Q: What are the starting molecules?

A: The target is a bacterial antitoxin, or possibly one domain of it: MAEVTIKIPDDIKDILGEINEMIYVEAVKEIARKKITYVQRRLKEMRKKIAIYEAKYGKSYGEFSQNVPDTLKGHDDWIEWSYLVDIADELAKKIEKLRFLIG

The starting design is a helical minibinder of 83 residues: DLLEEIEKKLKKALKKLKKDAKNMSEDEAFRALIKLFRSFNSKFYGKFKSKGSKSDEKRLLKFFKEQMKEFLRFVLDLEEEQQ

Modelled complex:
Amino acid sequence: MAEVTIKIPDDIKDILGEINEMIYVEAVKEIARKKITYVQRRLKEMRKKIAIYEAKYGKSYGEFSQNVPDTLKGHDDWIEWSYLVDIADELAKKIEKLRFLIG
Amino acid sequence: DLLEEIEKKLKKALKKLKKDAKNMSEDEAFRALIKLFRSFNSKFYGKFKSKGSKSDEKRLLKFFKEQMKEFLRFVLDLEEEQQ
């Protein structure tokens, strides 16, 4: 059984460079997988809250926004609903980007 | 005139909130945003209702939506830069 010396020839340095790239790619993919799980959970929570507003008013956000009720509560609900729709859209876009990284 | 005052004050408040958001979690920043918008709605709703300007109300809601979307993207982009 032979012991490996501490000397690193140039061809071994090239292989070590390739291994470092492979490790980096796998680390990026693992981070992306963990982020996808987190973002998917958040998106599901946002869509659940959106569904509550859809049930409350019996219409889509787009329909609601065309004629927001002329009350303080109606405007407050529009603010919250607008936030939910906008963040859900951004989270969905983030999931697509992360899925691309995983391949 | 009233609409311009509200827009100017909201932009100023949002500029300050963006500075504070750099030291907030994402959830804290979004809660602060909603609280800010609800405060403005509460403060100015009566003035629009008493004047009966449906057109001004629609413009204000559109302005709120535009500012909200811009702020959400700011917070999400900031979190990506810090990672």

Nothing here has been made or tested, so every structure and binding effect is a prediction.

Q: How does the binder sit?

A: Its second and third helices lie against a mostly helical site. The binder's Phe30, Ile34, Phe37, Leu61, Phe64, Met68, Leu72 and Leu76 cover a strip formed by the target's Trp78, Ile79, Tyr83 and Ile87. Around it are salt bridges, including binder Arg38 to target Glu80 and binder Glu26 to target Arg42. Each mutant is compared with the working design, the best so far.

Q: True or false: R38E/L61F would boost the binder's affinity for the target.

A: False; predicted affinity drops sharply, and no reliable pose emerges. Binder Arg38, in helix 2, pairs with target Glu80, so a glutamate there would replace attraction with repulsion. Binder Leu61, in helix 3, rests against target Val68 and Trp78. The charge reversal is a plausible cause, but this mutant cannot separate the changes.

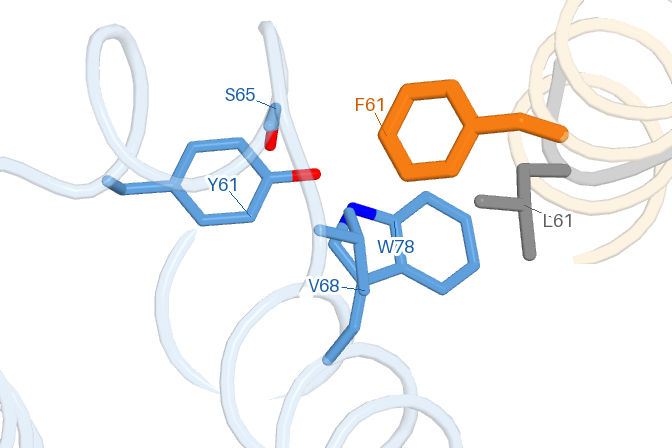
L61F is laid onto the earlier pose near target Tyr61, Val68 and Trp78, with the old side chain gray, the new one orange and target residues blue. Each close-up shows one of several predicted models, with close polar atoms joined by dashes; the description keeps to bonds found in a majority of the models.

Q: Is R38N/F64M worse at binding than the working design?

A: Yes, it is predicted to be far worse, and its placement is uncertain. A short, neutral asparagine cannot keep the salt bridge to target Glu80, while methionine removes the ring that binder Phe64 sets against target Trp78. Either loss could matter.

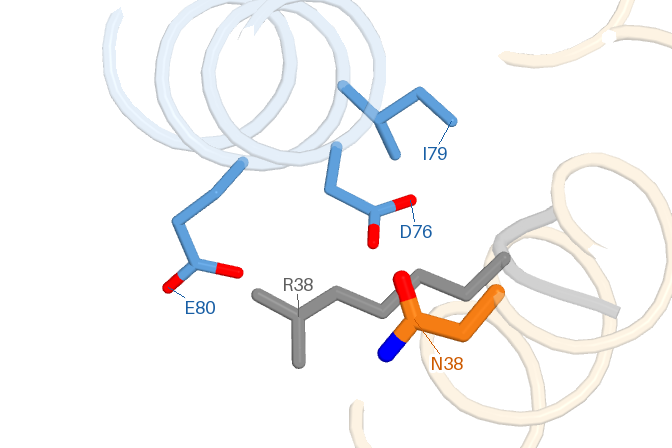
R38N is laid onto the earlier pose near target Asp76, Ile79 and Glu80.

Q: Rank S42E against the working design: which binds more strongly?

A: The working design does, by prediction. Binder Ser42, in helix 2, only grazes target Leu72. The mutant has no dependable pose to inspect, but a negative charge may be unwelcome beside a leucine in an acidic stretch of the target.

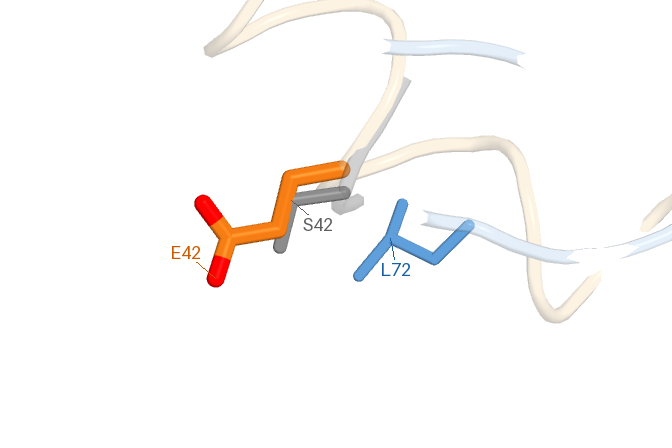
S42E is shown beside target Leu72.

Q: How does E26M/L76I affect recognition of the target?

A: Predicted recognition suffers badly, with no settled binding position. Methionine gives up the salt bridge from binder Glu26 to target Arg42. Isoleucine branches closer to the backbone than leucine, which could disturb the fit of binder position 76 against target Ile87 and Glu90. Their separate effects are unknown.

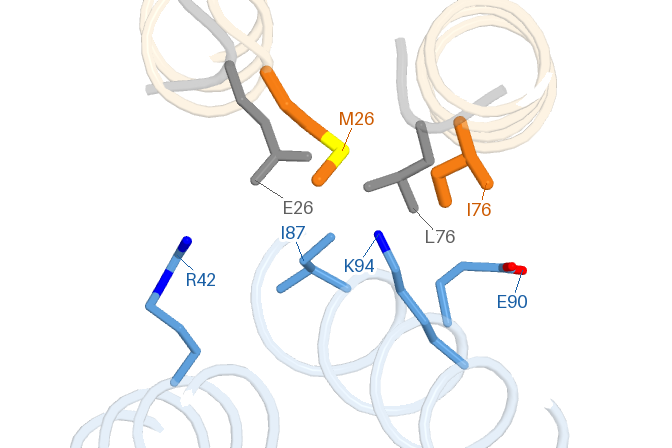
E26M and L76I are shown with target Arg42, Ile87, Glu90 and Lys94.

Q: True or false: E26I/Y45W would raise affinity.

A: False; computed affinity goes down, and the pose is unreliable. The bridge to target Arg42 is again removed. Binder Tyr45, in helix 2, hydrogen-bonds to the backbone of target Asp70 and Thr71 and lies against target Leu72 and His75. Tryptophan is larger and lacks its hydroxyl, so either change could be responsible.

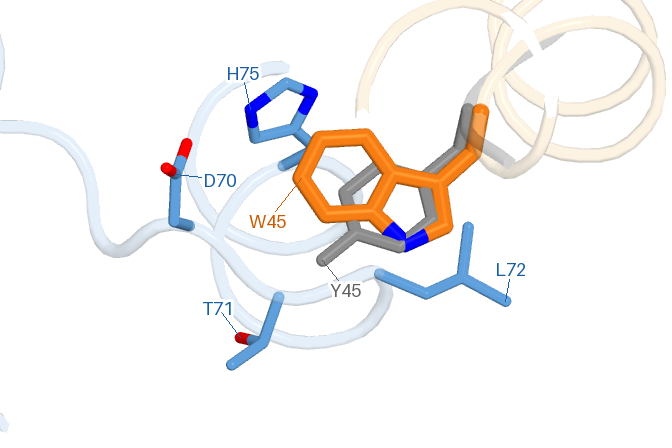
Y45W is shown with target Asp70, Thr71, Leu72 and His75.

Q: Is L61F alone worse at binding than the working design?

A: No, it is predicted to be better, and it becomes the working design. Phenylalanine keeps the leucine's contacts with target Val68 and Trp78 and also reaches target His75. The broader ring probably fills this aromatic corner better, although binder Tyr45 loses its hydrogen bond to target Thr71 and binder Glu57 no longer lies against His75. This points to R38E as the problem in the earlier pairing.

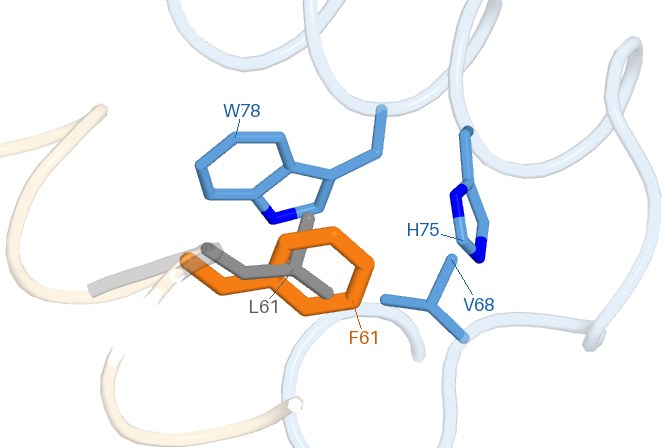
L61F is shown with target Val68, His75 and Trp78.

Q: Which binds more strongly, M68R or the working design?

A: The working design, by a wide predicted margin. Binder Met68, in helix 3, nestles against target Ile79, Ser82 and Tyr83. The mutant cannot be placed with confidence; perhaps a long, charged side chain does not fit these surroundings as they stand.

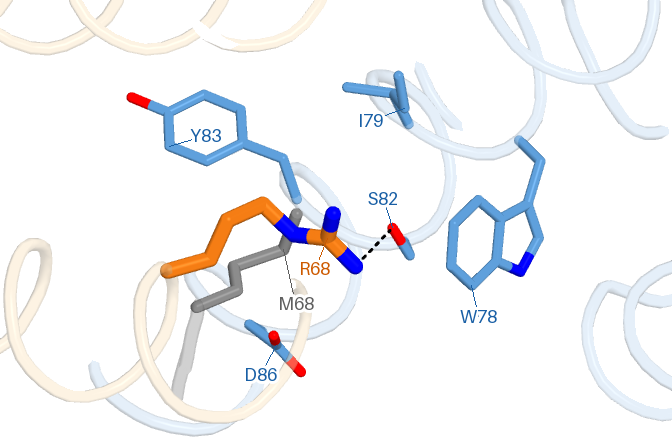
M68R is shown with target Trp78, Ile79, Ser82, Tyr83 and Asp86.

Q: Help me understand the effect of L72I on recognition.

A: Recognition improves in the prediction, and the change joins L61F in the working design. Binder Leu72, in helix 3, touches target Tyr83 and Asp86. Isoleucine keeps those contacts and restores one with target Ile87 that the leucine had in the starting design. The size is unchanged, so the benefit probably comes from shape.

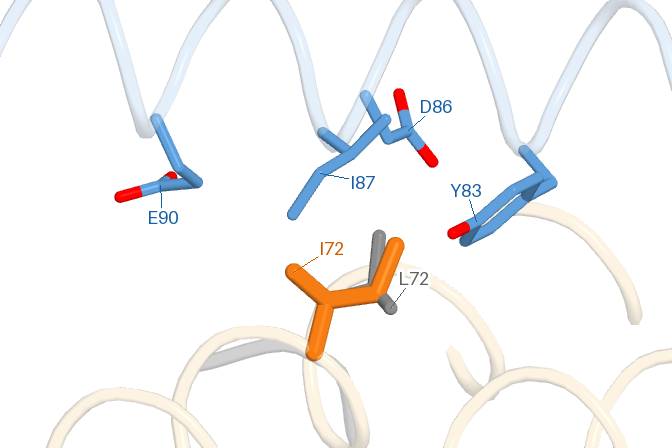
L72I is shown with target Tyr83, Asp86, Ile87 and Glu90.

Q: True or false: S42Y would boost affinity.

A: False; predicted affinity stays about level, and the serine remains. Tyrosine lies against target Leu72, which serine only brushes, but the added contact brings no clear benefit. Since a large ring fits, the trouble with glutamate here was more likely charge than size.

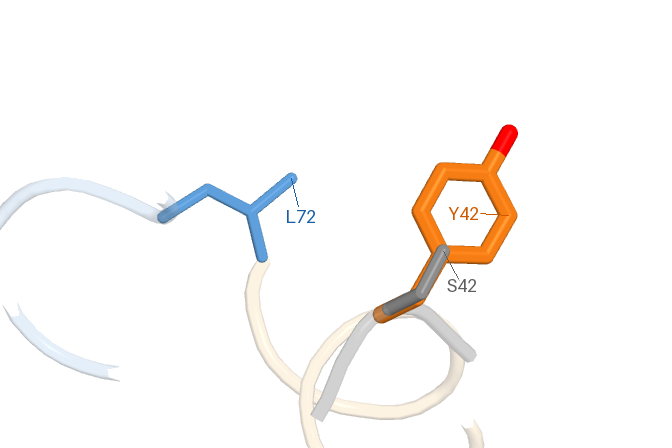
S42Y is shown beside target Leu72.

Q: Is F30G/M68R worse at binding than the working design?

A: No, it is modelled as better, and both changes are carried forward. Binder Phe30, in helix 2, covers target Tyr83 and Ile87, whereas glycine scarcely reaches Tyr83. Binder Arg68 gives up methionine's contact with target Ile79, but stays against Ser82 and Tyr83, hydrogen-bonds to Ser82 and forms a salt bridge with Asp86. Binder Leu33 now meets Tyr83 and binder Asp27 pairs with target Arg42, while binder Asn41 loses hydrogen bonds to target Leu72 and His75.

Removing the ring may let the helices settle in a way that accommodates arginine. However, F30G has no mutant of its own, and L72I has also been added since M68R fared so poorly, so neither change can take sole credit.

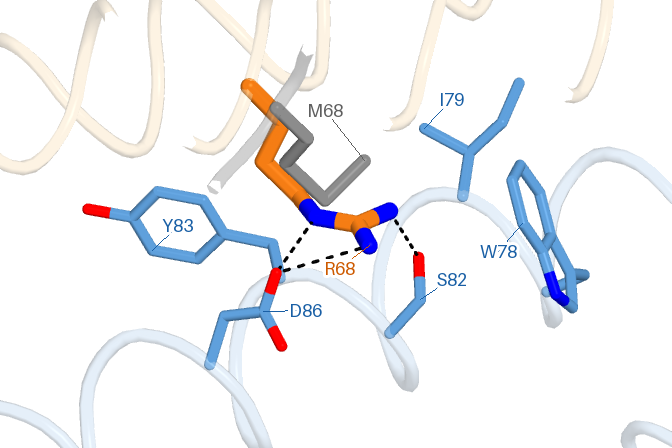
M68R is shown with target Ile79, Ser82, Tyr83 and Asp86.

Q: How does I72W rank against the working design?

A: The working design is expected to bind far more strongly. Binder Ile72 now fits against target Tyr83, Asp86, Ile87 and Glu90, and tryptophan retains only Ile87. Binder Lys69 also loses its salt bridge to Asp86, and new hydrogen bonds from binder Tyr45 do not compensate. The ring seems too bulky for this spot.

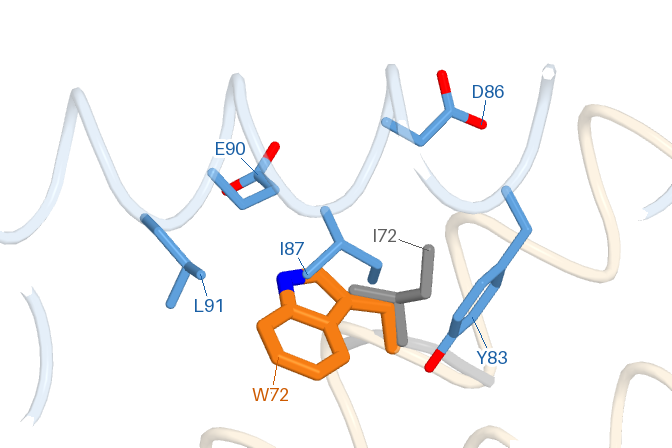
I72W is shown with target Tyr83, Asp86, Ile87 and Glu90.

Q: What does R38K do to recognition?

A: Predicted recognition is essentially the same, so arginine stays. Lysine keeps the salt bridge to target Glu80 and the packing against target Asp76 and Ile79, but drops the hydrogen bonds to target Tyr53 and the Asp76 backbone. Together with the glutamate and asparagine mutants, this suggests that a long, positive side chain matters more than those bonds.

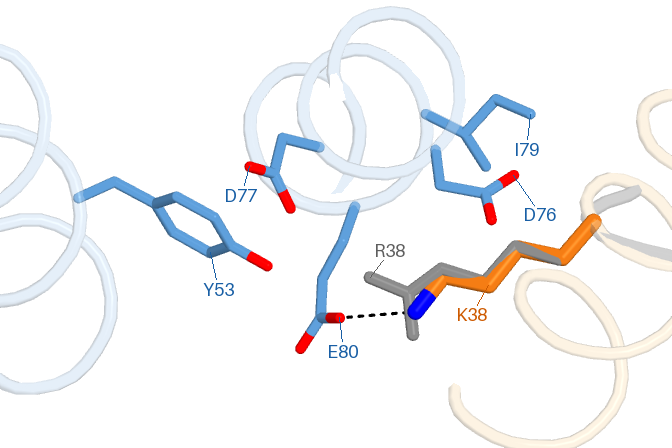
R38K is shown with target Tyr53, Asp76, Ile79 and Glu80.

Q: True or false: Y45H would increase affinity.

A: False; computed affinity holds roughly steady, and the change is not kept. Histidine still lies against target Thr71 and Leu72, and trades tyrosine's hydrogen bond to the target Asp70 backbone for one to target His75. Binder Lys49 loses its salt bridge to Asp70. A smaller polar ring appears adequate beside this loop.

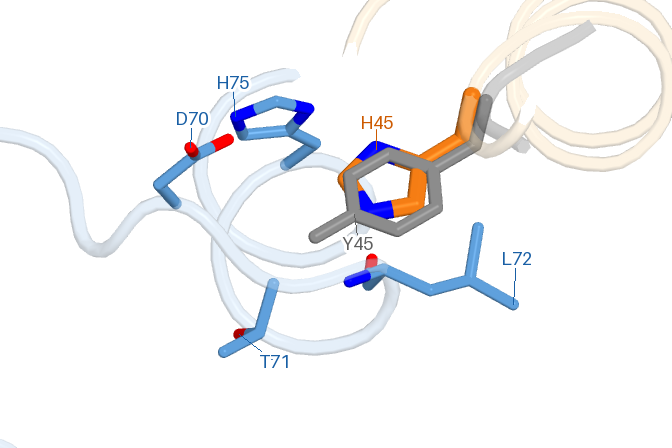
Y45H is shown with target Asp70, Thr71, Leu72 and His75.

Q: Is K19E a worse binder than the working design?

A: No, they are comparable in the prediction, and the lysine stays. Binder position 19 is in helix 1, where neither residue makes lasting contact with the target. A distant salt bridge from binder Glu80 to target Lys94 disappears at no evident cost.

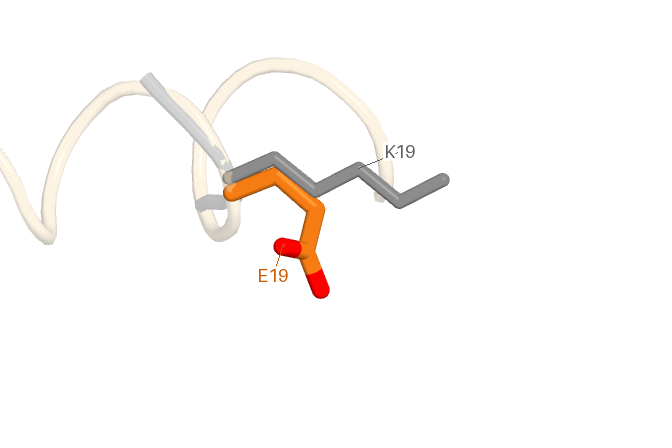
K19E is shown with no target residue close enough to draw.

Q: Rank F37I/Y45H against the working design.

A: The working design is predicted to bind more strongly. Since Y45H alone is about neutral, suspicion falls on F37I, in helix 2. Isoleucine still touches target Ile79 but may cover it less fully than the ring does. Binder Phe64 loses contact with Ile79, binder Asn41 switches its hydrogen bond from target Asp76 to His75, and His45 stays against the target loop without hydrogen-bonding to it.

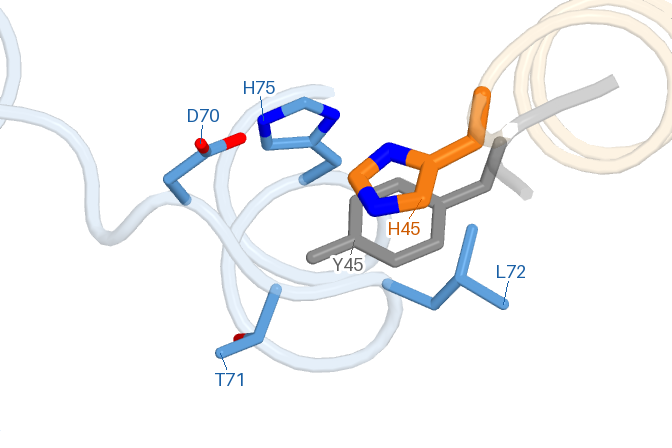
Y45H is shown among target Asp70, Thr71, Leu72 and His75.

Q: And what is the effect of V75I on recognition?

A: Modelled recognition hardly moves, so the valine remains. Binder Val75, in helix 3, has no persistent target contact, and isoleucine only just reaches target Tyr83. Binder Asn41 and Glu57 gain hydrogen bonds to target His75 without a clear benefit.

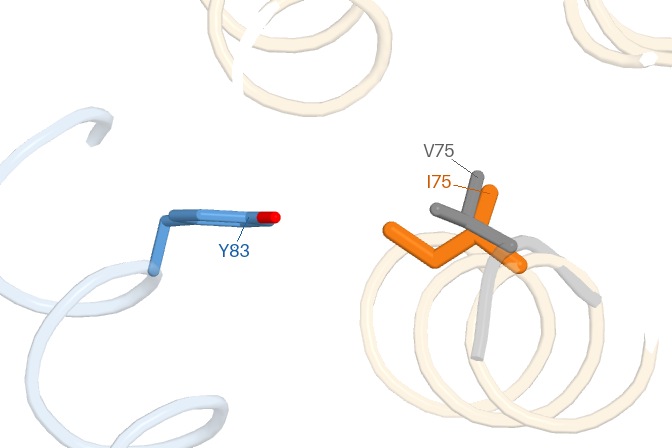
V75I is shown beside target Tyr83.

Q: Which design is best overall?

A: The one carrying F30G/L61F/M68R/L72I, which has a confidently modelled interface and is predicted to bind far better than the start: DLLEEIEKKLKKALKKLKKDAKNMSEDEAGRALIKLFRSFNSKFYGKFKSKGSKSDEKRLFKFFKEQRKEFIRFVLDLEEEQQ

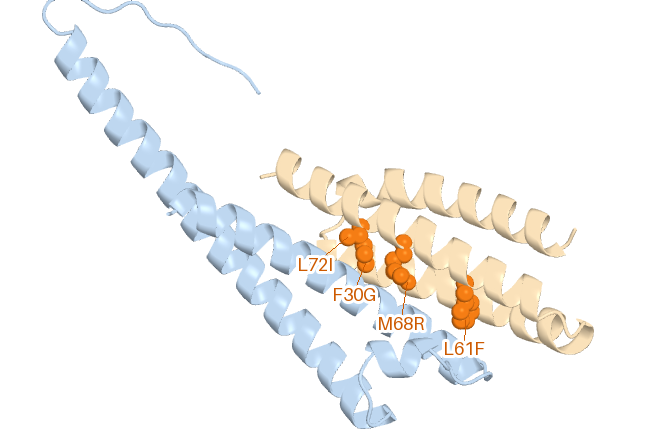
The whole final complex is shown with the target pale blue, the binder pale orange and side chains that differ from the start as orange spheres.

Q: What does this target want from a binder?

A: The predictions favor close-fitting nonpolar side chains along the target's exposed strip. That means phenylalanine at binder position 61 against target His75 and Trp78, probably phenylalanine at 37 against target Ile79, and a compact isoleucine at 72 against target Tyr83 and Ile87. Binder Phe64 and Leu76 extend this packing, though their individual worth is unresolved.

Along the acidic border, they favor arginine or lysine at binder position 38 for target Glu80. Arginine at 68 can reach target Ser82 and Asp86, but is favored only in the design that also has Gly30 and Ile72. Tyrosine or histidine serves at 45, and binder Glu26 and Asp27 complement target Arg42, though neither is assessed alone.

The predictions argue against glutamate at binder positions 38 and 42, tryptophan at 72, and assuming that a change behaves alike in every background. Extra contact at the margins, as at 42 and 75, appears to offer little.